Shaping a minibinder against UPF0102 protein G01um101430_65

The surface that this binder covers on the bacterial protein UPF0102 G01um101430_65 combines a helix with an exposed strand edge, mixing greasy side chains with lysines and arginines. Every structure and every effect on binding here comes from computation, with no experiment behind it.

The target: MQGKQLGSFGEKIAENFLKKRGYKILDRNYYSKFAAGPLRGEVDIVAKRDNVISFIEVKTLLSQEAFLPEDKVDWKKQRKLVRTAESWLMKNRIPLESPWQIDVVAIITDFSRKSAKIRHFKNAIC

The starting binder, 70 residues long: QTLEELAAQLSPRNRRRFERVIREYGPRFFGAGFKGDTLLVWVAPEEDEEEEDNENGQTLRLVAAYPKAQ

The two are predicted to dock like this:
Amino acid sequence: MQGKQLGSFGEKIAENFLKKRGYKILDRNYYSKFAAGPLRGEVDIVAKRDNVISFIEVKTLLSQEAFLPEDKVDWKKQRKLVRTAESWLMKNRIPLESPWQIDVVAIITDFSRKSAKIRHFKNAIC
Amino acid sequence: QTLEELAAQLSPRNRRRFERVIREYGPRFFGAGFKGDTLLVWVAPEEDEEEEDNENGQTLRLVAAYPKAQ
């Protein structure tokens, strides 16, 4: 079974995008220890810049799917992300009132034009 | 995945091509990764192109694609 990839293509690209913009990468592929199964959330990248910690979900989309920007209707996933972000803060002894946010980094690929666009949606989940 | 780990999944011929592309693009090299069984190589646009590269966005160009070795 050789199908599982070491880190997704999109996560590597998102990480490089963030580093170029002065973010320090603090963690990758974090899972909360306190949840299992469908309640378990994952944060793809944890990064910090200007004393703000950003918990980043990476999405890879084809260009025709770009009509559907970040999907705010997935409320259960949003709740899992918030819980997972709080879990990471507690594990690292960072107060929950510290400045932090949840972002989406979308990578929108157009193979017919041999191009991709990275879009960073800051504070996408309140 | 490191570049070495990605290269190890290619045929010897495509590994040499991959390594050459990274060297030739130099500072424009942005990243590489598999989509399915194909390793894709992405670079930043040329400096004189009017493409997005700002705080919240970045355009990339696909310059190479290599299948996995069998």
């Amino acid at each position: 079974m050789q199908g599982k990839q070491l880190g997704s293509f999109g996560e590597k690209i998102a990480e490089n995008f963030l580093k170029k913009r002065g973010y320090k990468i603090l963690d990758r592929n974090y899972y909360s220890k306190f949840a299992a199964g469908p309640l378990r959330g994952e944060v793809d990248i944890v990064a910090k810049r200007d004393n703000v910690i950003s918990f980043i979900e990476v999405k890879t989309l084809l260009s025709q799917e770009a009509f559907l920007p970040e999907d705010k209707v997935d409320w259960k996933k949003q709740r899992k992300l918030v819980r997972t972000a709080e879990s990471w803060l507690m594990k690292n002894r960072i107060p929950l009132e510290s400045p932090w946010q949840i972002d989406v980094v979308a990578i929108i690929t157009d193979f017919s034009r041999k191009s991709a666009k990275i879009r960073h949606f800051k504070n996408a989940i309140c | 995945q490191t570049l070495e780990e990605l290269a190890a999944q290619l045929s010897p011929r495509n590994r040499r091509r991959f390594e050459r592309v990274i060297r030739e693009y130099g500072p424009r090299f942005f990243g590489a990764g598999f989509k399915g069984d194909t390793l894709l190589v992405w670079v930043a646009p040329e400096e004189d192109e009017e493409e997005e590269d700002n705080e919240n966005g970045q355009t990339l160009r696909l310059v190479a694609a290599y299948p996995k070795a069998q």

Each round alters the current lead, the best design so far, and is judged against it. Changes are always to the binder.

Q: Binder G57, in strand 3, hydrogen-bonds through its backbone to target R21. Should we expect G57→T to alter binding?

A: Yes, for the better, the model says, and this becomes the lead. The bond stays, though binder E52 and D53 each lose a salt bridge. Contacts don't explain the gain; threonine may simply favor a strand more than glycine does.

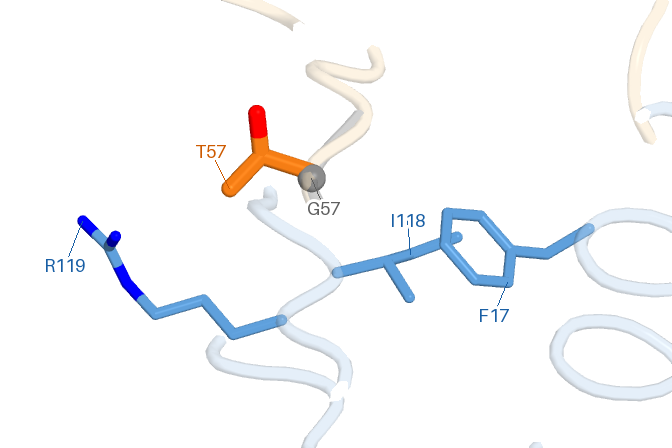
G57→T near target F17, I118 and R119, with the old side chain gray, the new orange and target residues blue. Here and below, any dashes link polar atoms that lie close in one sampled model; a bond that most other predictions lack is treated as absent in the text.

Q: In the binder's loop, D53 has no steady partner, N54 and E55 hydrogen-bond to target R21, and E55 forms salt bridges with target R49 and K122. Is D53→G + N54→L + E55→I likely to make the binder stickier?

A: No, likely far less sticky. Those links vanish, leaving only I55 against target F121. Greasy side chains probably suit this positive patch poorly.

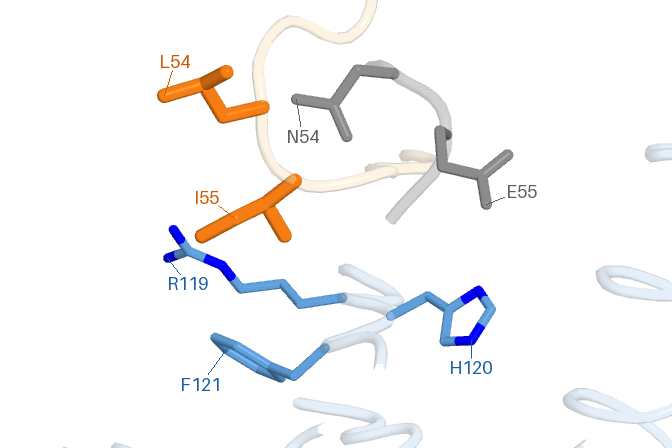
E55→I and N54→L by target R119, H120 and F121, with the old binder overlaid on the new pose.

Q: Binder K35, in strand 1, rests against target F111. Should K35→L go forward?

A: Optional; predicted binding is about the same, so the lead stays. Leucine adds contact with target L6, apparently too little to matter alone.

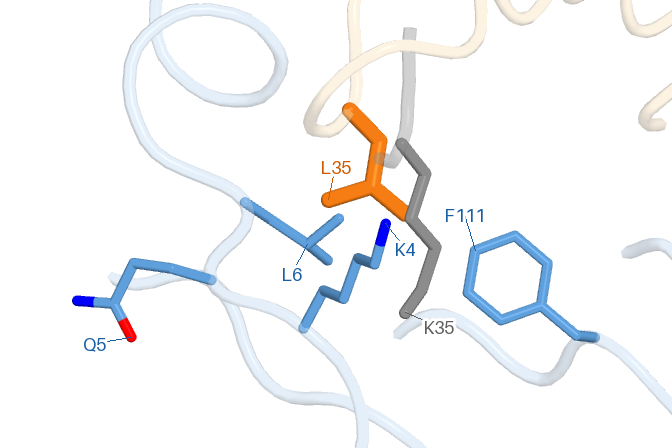
K35→L beside target K4, Q5, L6 and F111.

Q: In strand 1, F30 lies against target I13, N16, F17, K20 and I118, and G33 grazes target F9. E55 holds its salt bridges. What is the predicted effect of F30→M + G33→V + E55→T?

A: Negative, strongly. V33 meets target F9, but M30 misses target I13 and I118, and T55 holds nothing steadily. Either loss could be responsible.

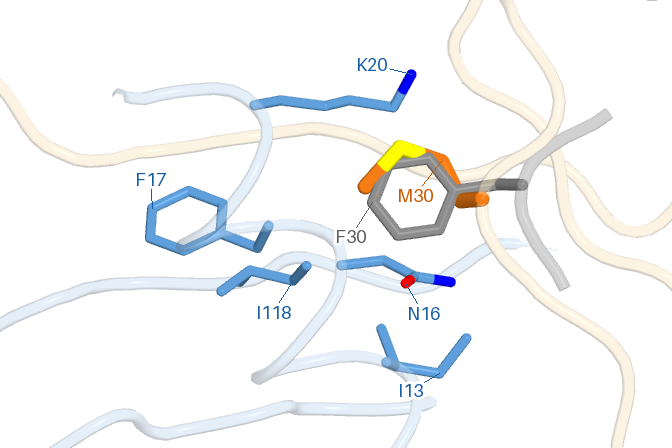
F30→M among target I13, N16, F17, K20 and I118.

Q: Binder V21, in helix 2, has no steady target contact, G33 skims target F9, and K35 meets target F111. What is the likely effect of V21→T + G33→A + K35→L?

A: Likely a gain in binding, and all three enter the lead. T21 stays off the target, A33 touches target F9 and K12, and L35 spans target Q5, L6, F9 and F111. Fuller coverage of the helix may help, but since K35→L alone was neutral, its companions or the combination seem necessary.

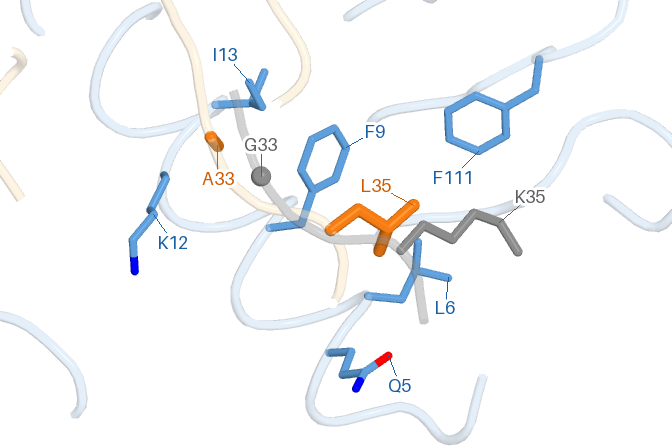
K35→L and G33→A with target Q5, L6, F9, K12, I13 and F111.

Q: Binder A33 now touches target F9 and K12. Should we expect A33→L to leave binding intact?

A: Yes, about intact by prediction, and alanine stays. Leucine has the same partners, so the extra bulk seems to buy nothing.

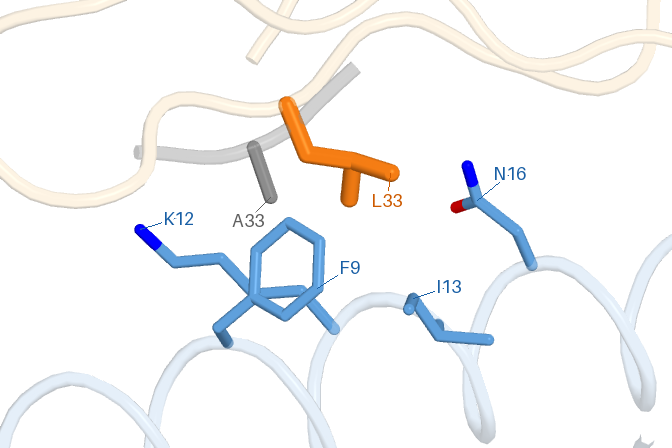
A33→L near target F9, K12, I13 and N16.

Q: Binder Q1 grazes target K12, L40 in strand 2 contacts target F9 and F111, and R61 brushes target K114 and S115. Is Q1→F + L40→I + R61→E likely to make the binder stickier?

A: No, likely less sticky. F1 finds no steady partner, E61 only brushes target K114, and I40 loses target F111. Binder W42 also loses target F111, S115 and A116, so disturbed packing is a plausible cause.

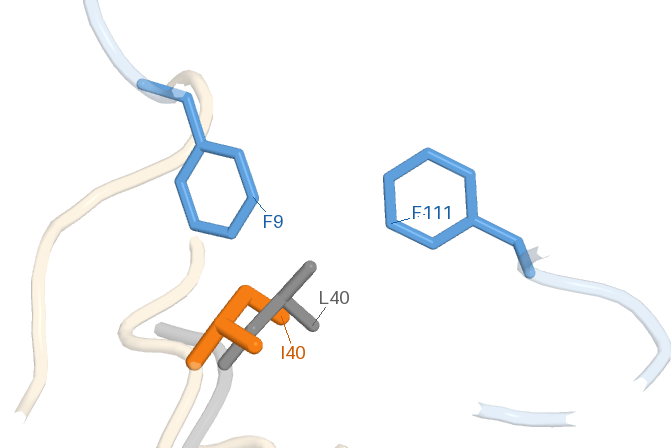
L40→I beside target F9 and F111.

Q: Binder L60, in strand 3, pairs its backbone with target A116 and touches both A116 and I118. Should L60→V go forward?

A: No; it is predicted to undermine binding. The pairing survives, but contact with target I118 goes, probably because valine is shorter.

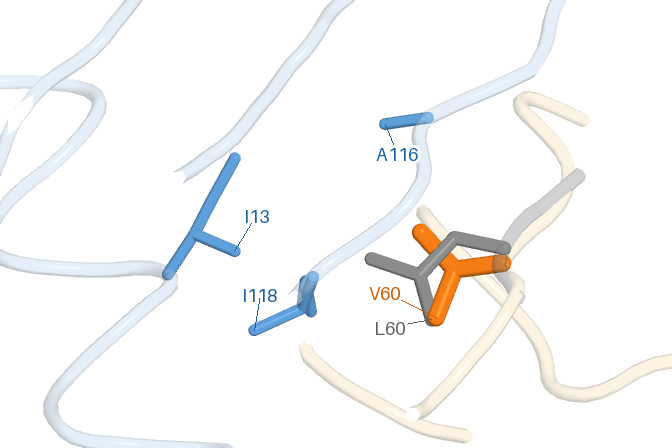
L60→V near target I13, A116 and I118.

Q: Binder F30 covers the target helix, E55 bridges to target R49 and K122, and L60 reaches target I118. What is the modelled effect of F30→N + E55→D + L60→G?

A: Negative, severely. The model cannot place the binder reliably, so new contacts are unknown. Removing two large hydrophobic side chains may be too much.

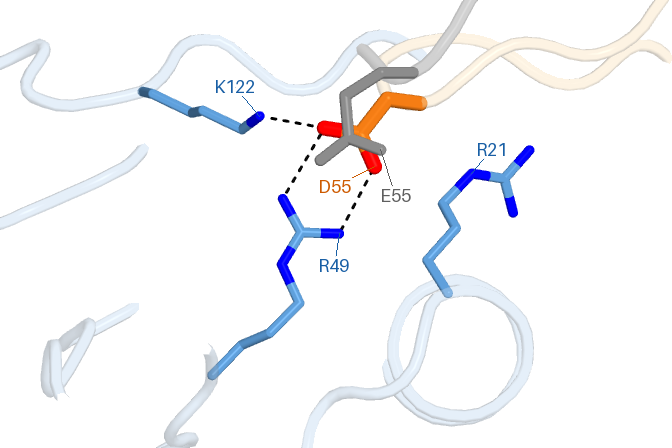
E55→D with target R21, R49 and K122.

Q: Binder L35 spans target Q5, L6, F9 and F111, loop residue N56 hydrogen-bonds to target H120 and K122, and L60 lies along the target strand. What is the likely effect of L35→I + N56→Y + L60→Q?

A: Likely a large loss. No trustworthy arrangement emerges, so the blame cannot be divided, though polar glutamine may be a poor neighbor for target I118.

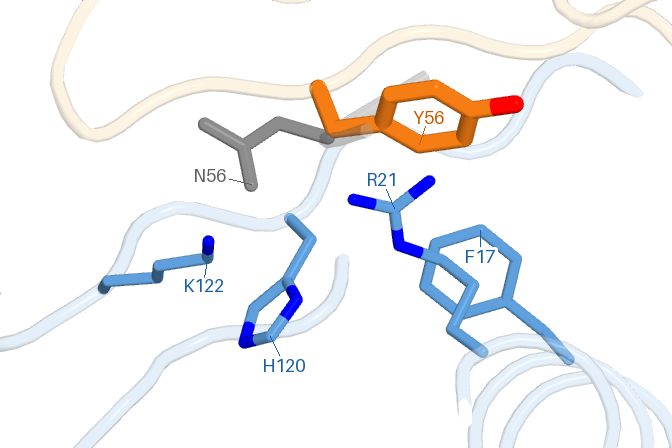
N56→Y with target F17, R21, H120 and K122.

Q: Binder F30 and L35 cover the target helix, while L62 in strand 3 touches target K114 and pairs with its backbone. Should we expect F30→W + L35→F + L62→D to alter binding?

A: Yes, much for the worse, by prediction. W30 and D62 keep their partners, while F35 loses target Q5. Such modest differences don't explain so large a drop.

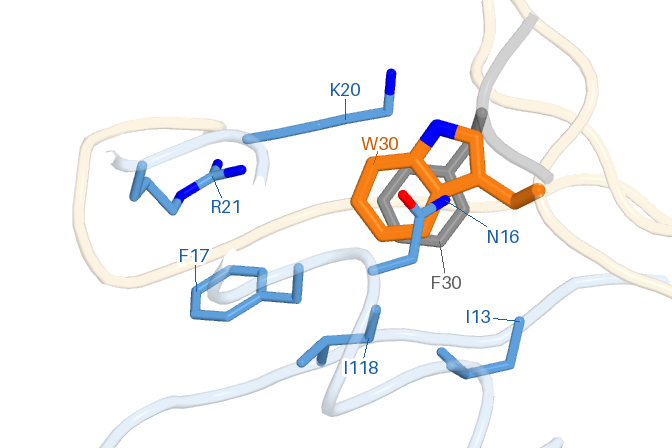
F30→W among target I13, N16, F17, K20, R21 and I118.

Q: Binder N56 pairs its backbone with target H120 and hydrogen-bonds to target K122. Is N56→Q likely to make the binder stickier?

A: No, likely unchanged, and asparagine stays. Glutamine trades the bond to target K122 for simple contact. The backbone pairing persists and may be what counts.

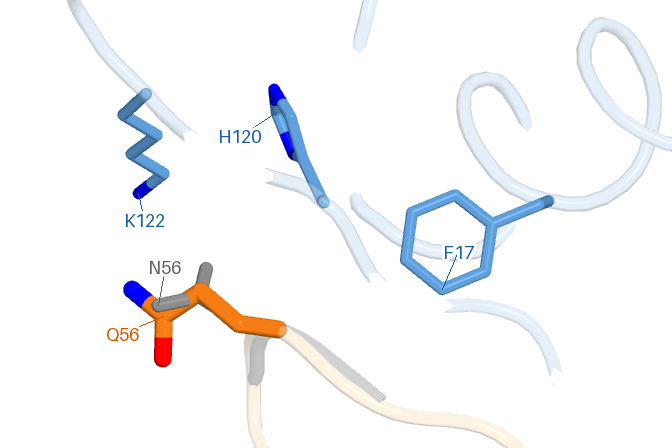
N56→Q near target F17, H120 and K122.

Q: Binder Q58, in strand 3, touches target F17 and I118, pairs with the I118 backbone and hydrogen-bonds to target R21. Should Q58→Y go forward?

A: No; modelled binding weakens. Tyrosine keeps everything except the bond to target R21, which suggests that the amide is useful.

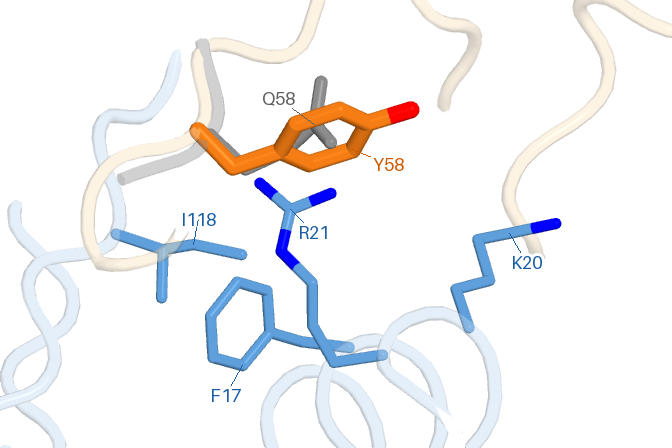
Q58→Y with target F17, K20, R21 and I118.

Q: Binder N54 and E55 bond to target R21, E55 also to target R49 and K122, and L62 to target K114. What is the predicted effect of N54→Q + E55→D + L62→I?

A: Negative. Yet all those links remain, and I62 adds target F111, so the contacts offer no clear reason.

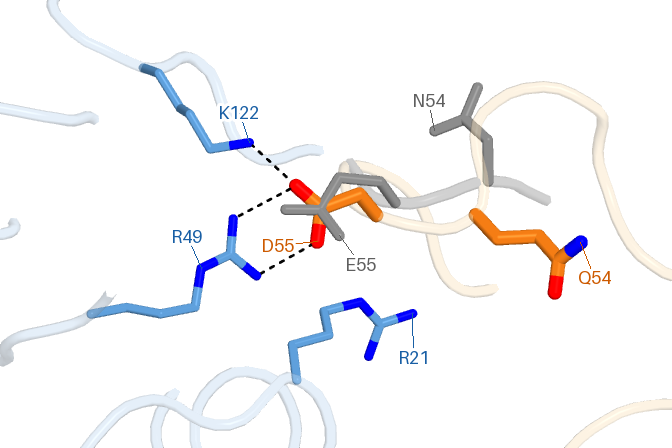
E55→D and N54→Q by target R21, R49 and K122.

Q: Along strand 3, L60 touches target A116 and I118, R61 skims target K114 and S115, and L62 meets target K114. What is the likely effect of L60→I + R61→G + L62→S?

A: Likely a loss in binding. Backbone pairing holds, but I60 trades target I118 for I13. That echoes the valine result, though glycine and serine might also loosen the strand.

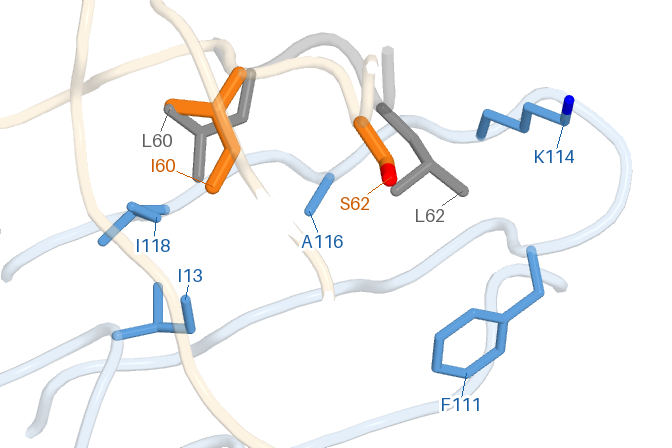
L60→I and L62→S with target I13, F111, K114, A116 and I118.

Q: Binder G31, in strand 1, grazes target N16, L40 touches target F9 and F111, and L62 meets target K114. Should we expect G31→D + L40→F + L62→V to alter binding?

A: Yes, for the worse, the model says. D31 gains a salt bridge to target K12 and a hydrogen bond to target N16, and V62 keeps its contacts, but F40 loses target F9. The new polar links apparently fail to offset the costs.

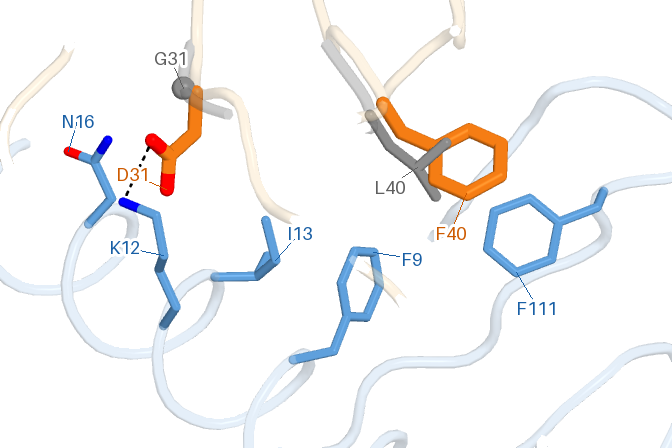
G31→D and L40→F near target F9, K12, I13, N16 and F111.

Q: Binder Q1, at the chain's tip, just brushes target K12. Is Q1→E likely to make the binder stickier?

A: No, likely unchanged, so glutamine stays. Glutamate forms no salt bridge with the lysine, perhaps because the terminus is mobile.

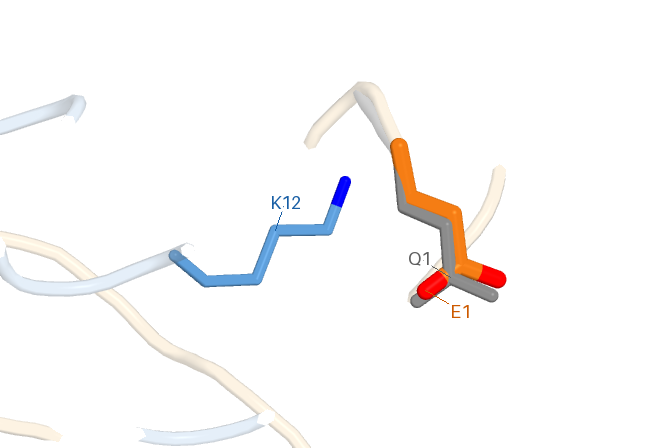
Q1→E beside target K12.

Q: Binder L6 in helix 1 and loop residues A44 and E47 have no steady target contacts. Should L6→Q + A44→P + E47→P go forward?

A: Yes; together they boost predicted binding and make the new lead. Q6 only grazes target K12 and the prolines stay clear. Elsewhere, binder Q1 and F29 gain backbone hydrogen bonds to target K12 and K20, and A33 reaches target I13. The effect may be indirect, perhaps through a stiffer loop.

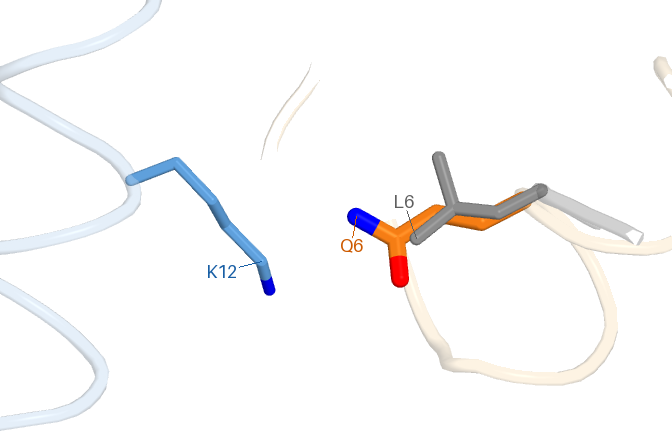
L6→Q near target K12.

Q: Binder F30 now rests against target N16, F17 and K20. What is the predicted effect of F30→H?

A: Negative. Histidine loses target K20, and binder L35 loses target L6. A smaller, more polar ring probably covers this surface less well.

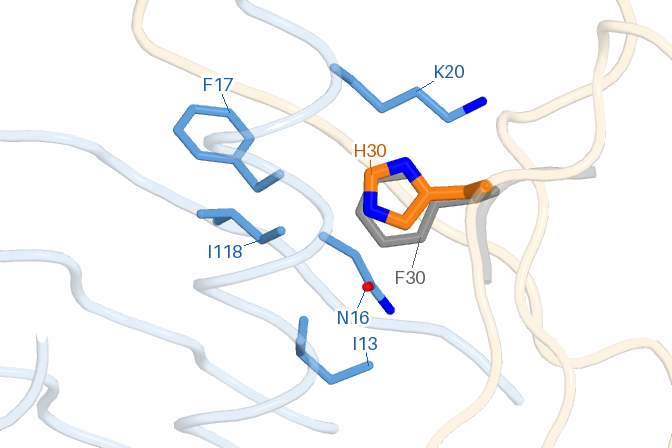
F30→H among target I13, N16, F17, K20 and I118.

The best design overall carries L6→Q + V21→T + G33→A + K35→L + A44→P + E47→P + G57→T. Its predicted binding is far better than the start's, and its interface is modelled with confidence.

Its sequence: QTLEEQAAQLSPRNRRRFERTIREYGPRFFGAAFLGDTLLVWVPPEPDEEEEDNENTQTLRLVAAYPKAQ

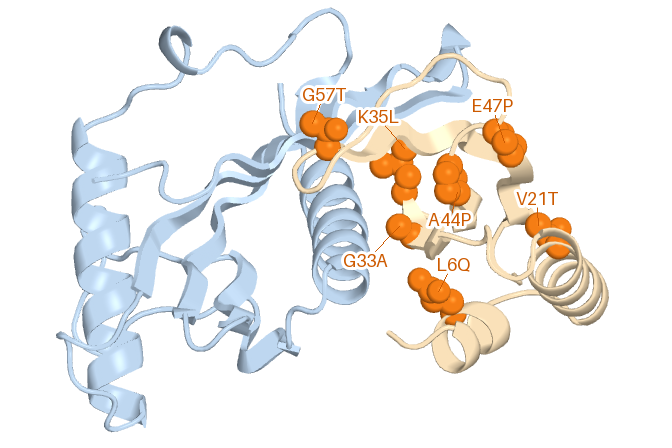
The final complex, with the target pale blue, the binder pale orange and side chains that differ from the start as orange spheres.

What does this target want? The predictions favor hydrophobic cover over its helix and F111, supplied by binder F30, L35, L40 and W42, with alanine sufficient at 33. They favor backbone pairing from binder positions 56, 58, 60 and 62 to target H120, I118, A116 and K114. Along that strand, threonine suits 57, glutamine at 58 bonds to target R21, and leucine at 60 reaches target I118. Binder E55 offers an acid to target R49 and K122, although the evidence for it comes only from combined changes.

The predictions argue against histidine at 30, tyrosine at 58 and valine at 60 and, less directly, against a greasy loop at 54 and 55. Extra contacts alone do not guarantee a modelled gain, and positions away from the interface deserve attention too.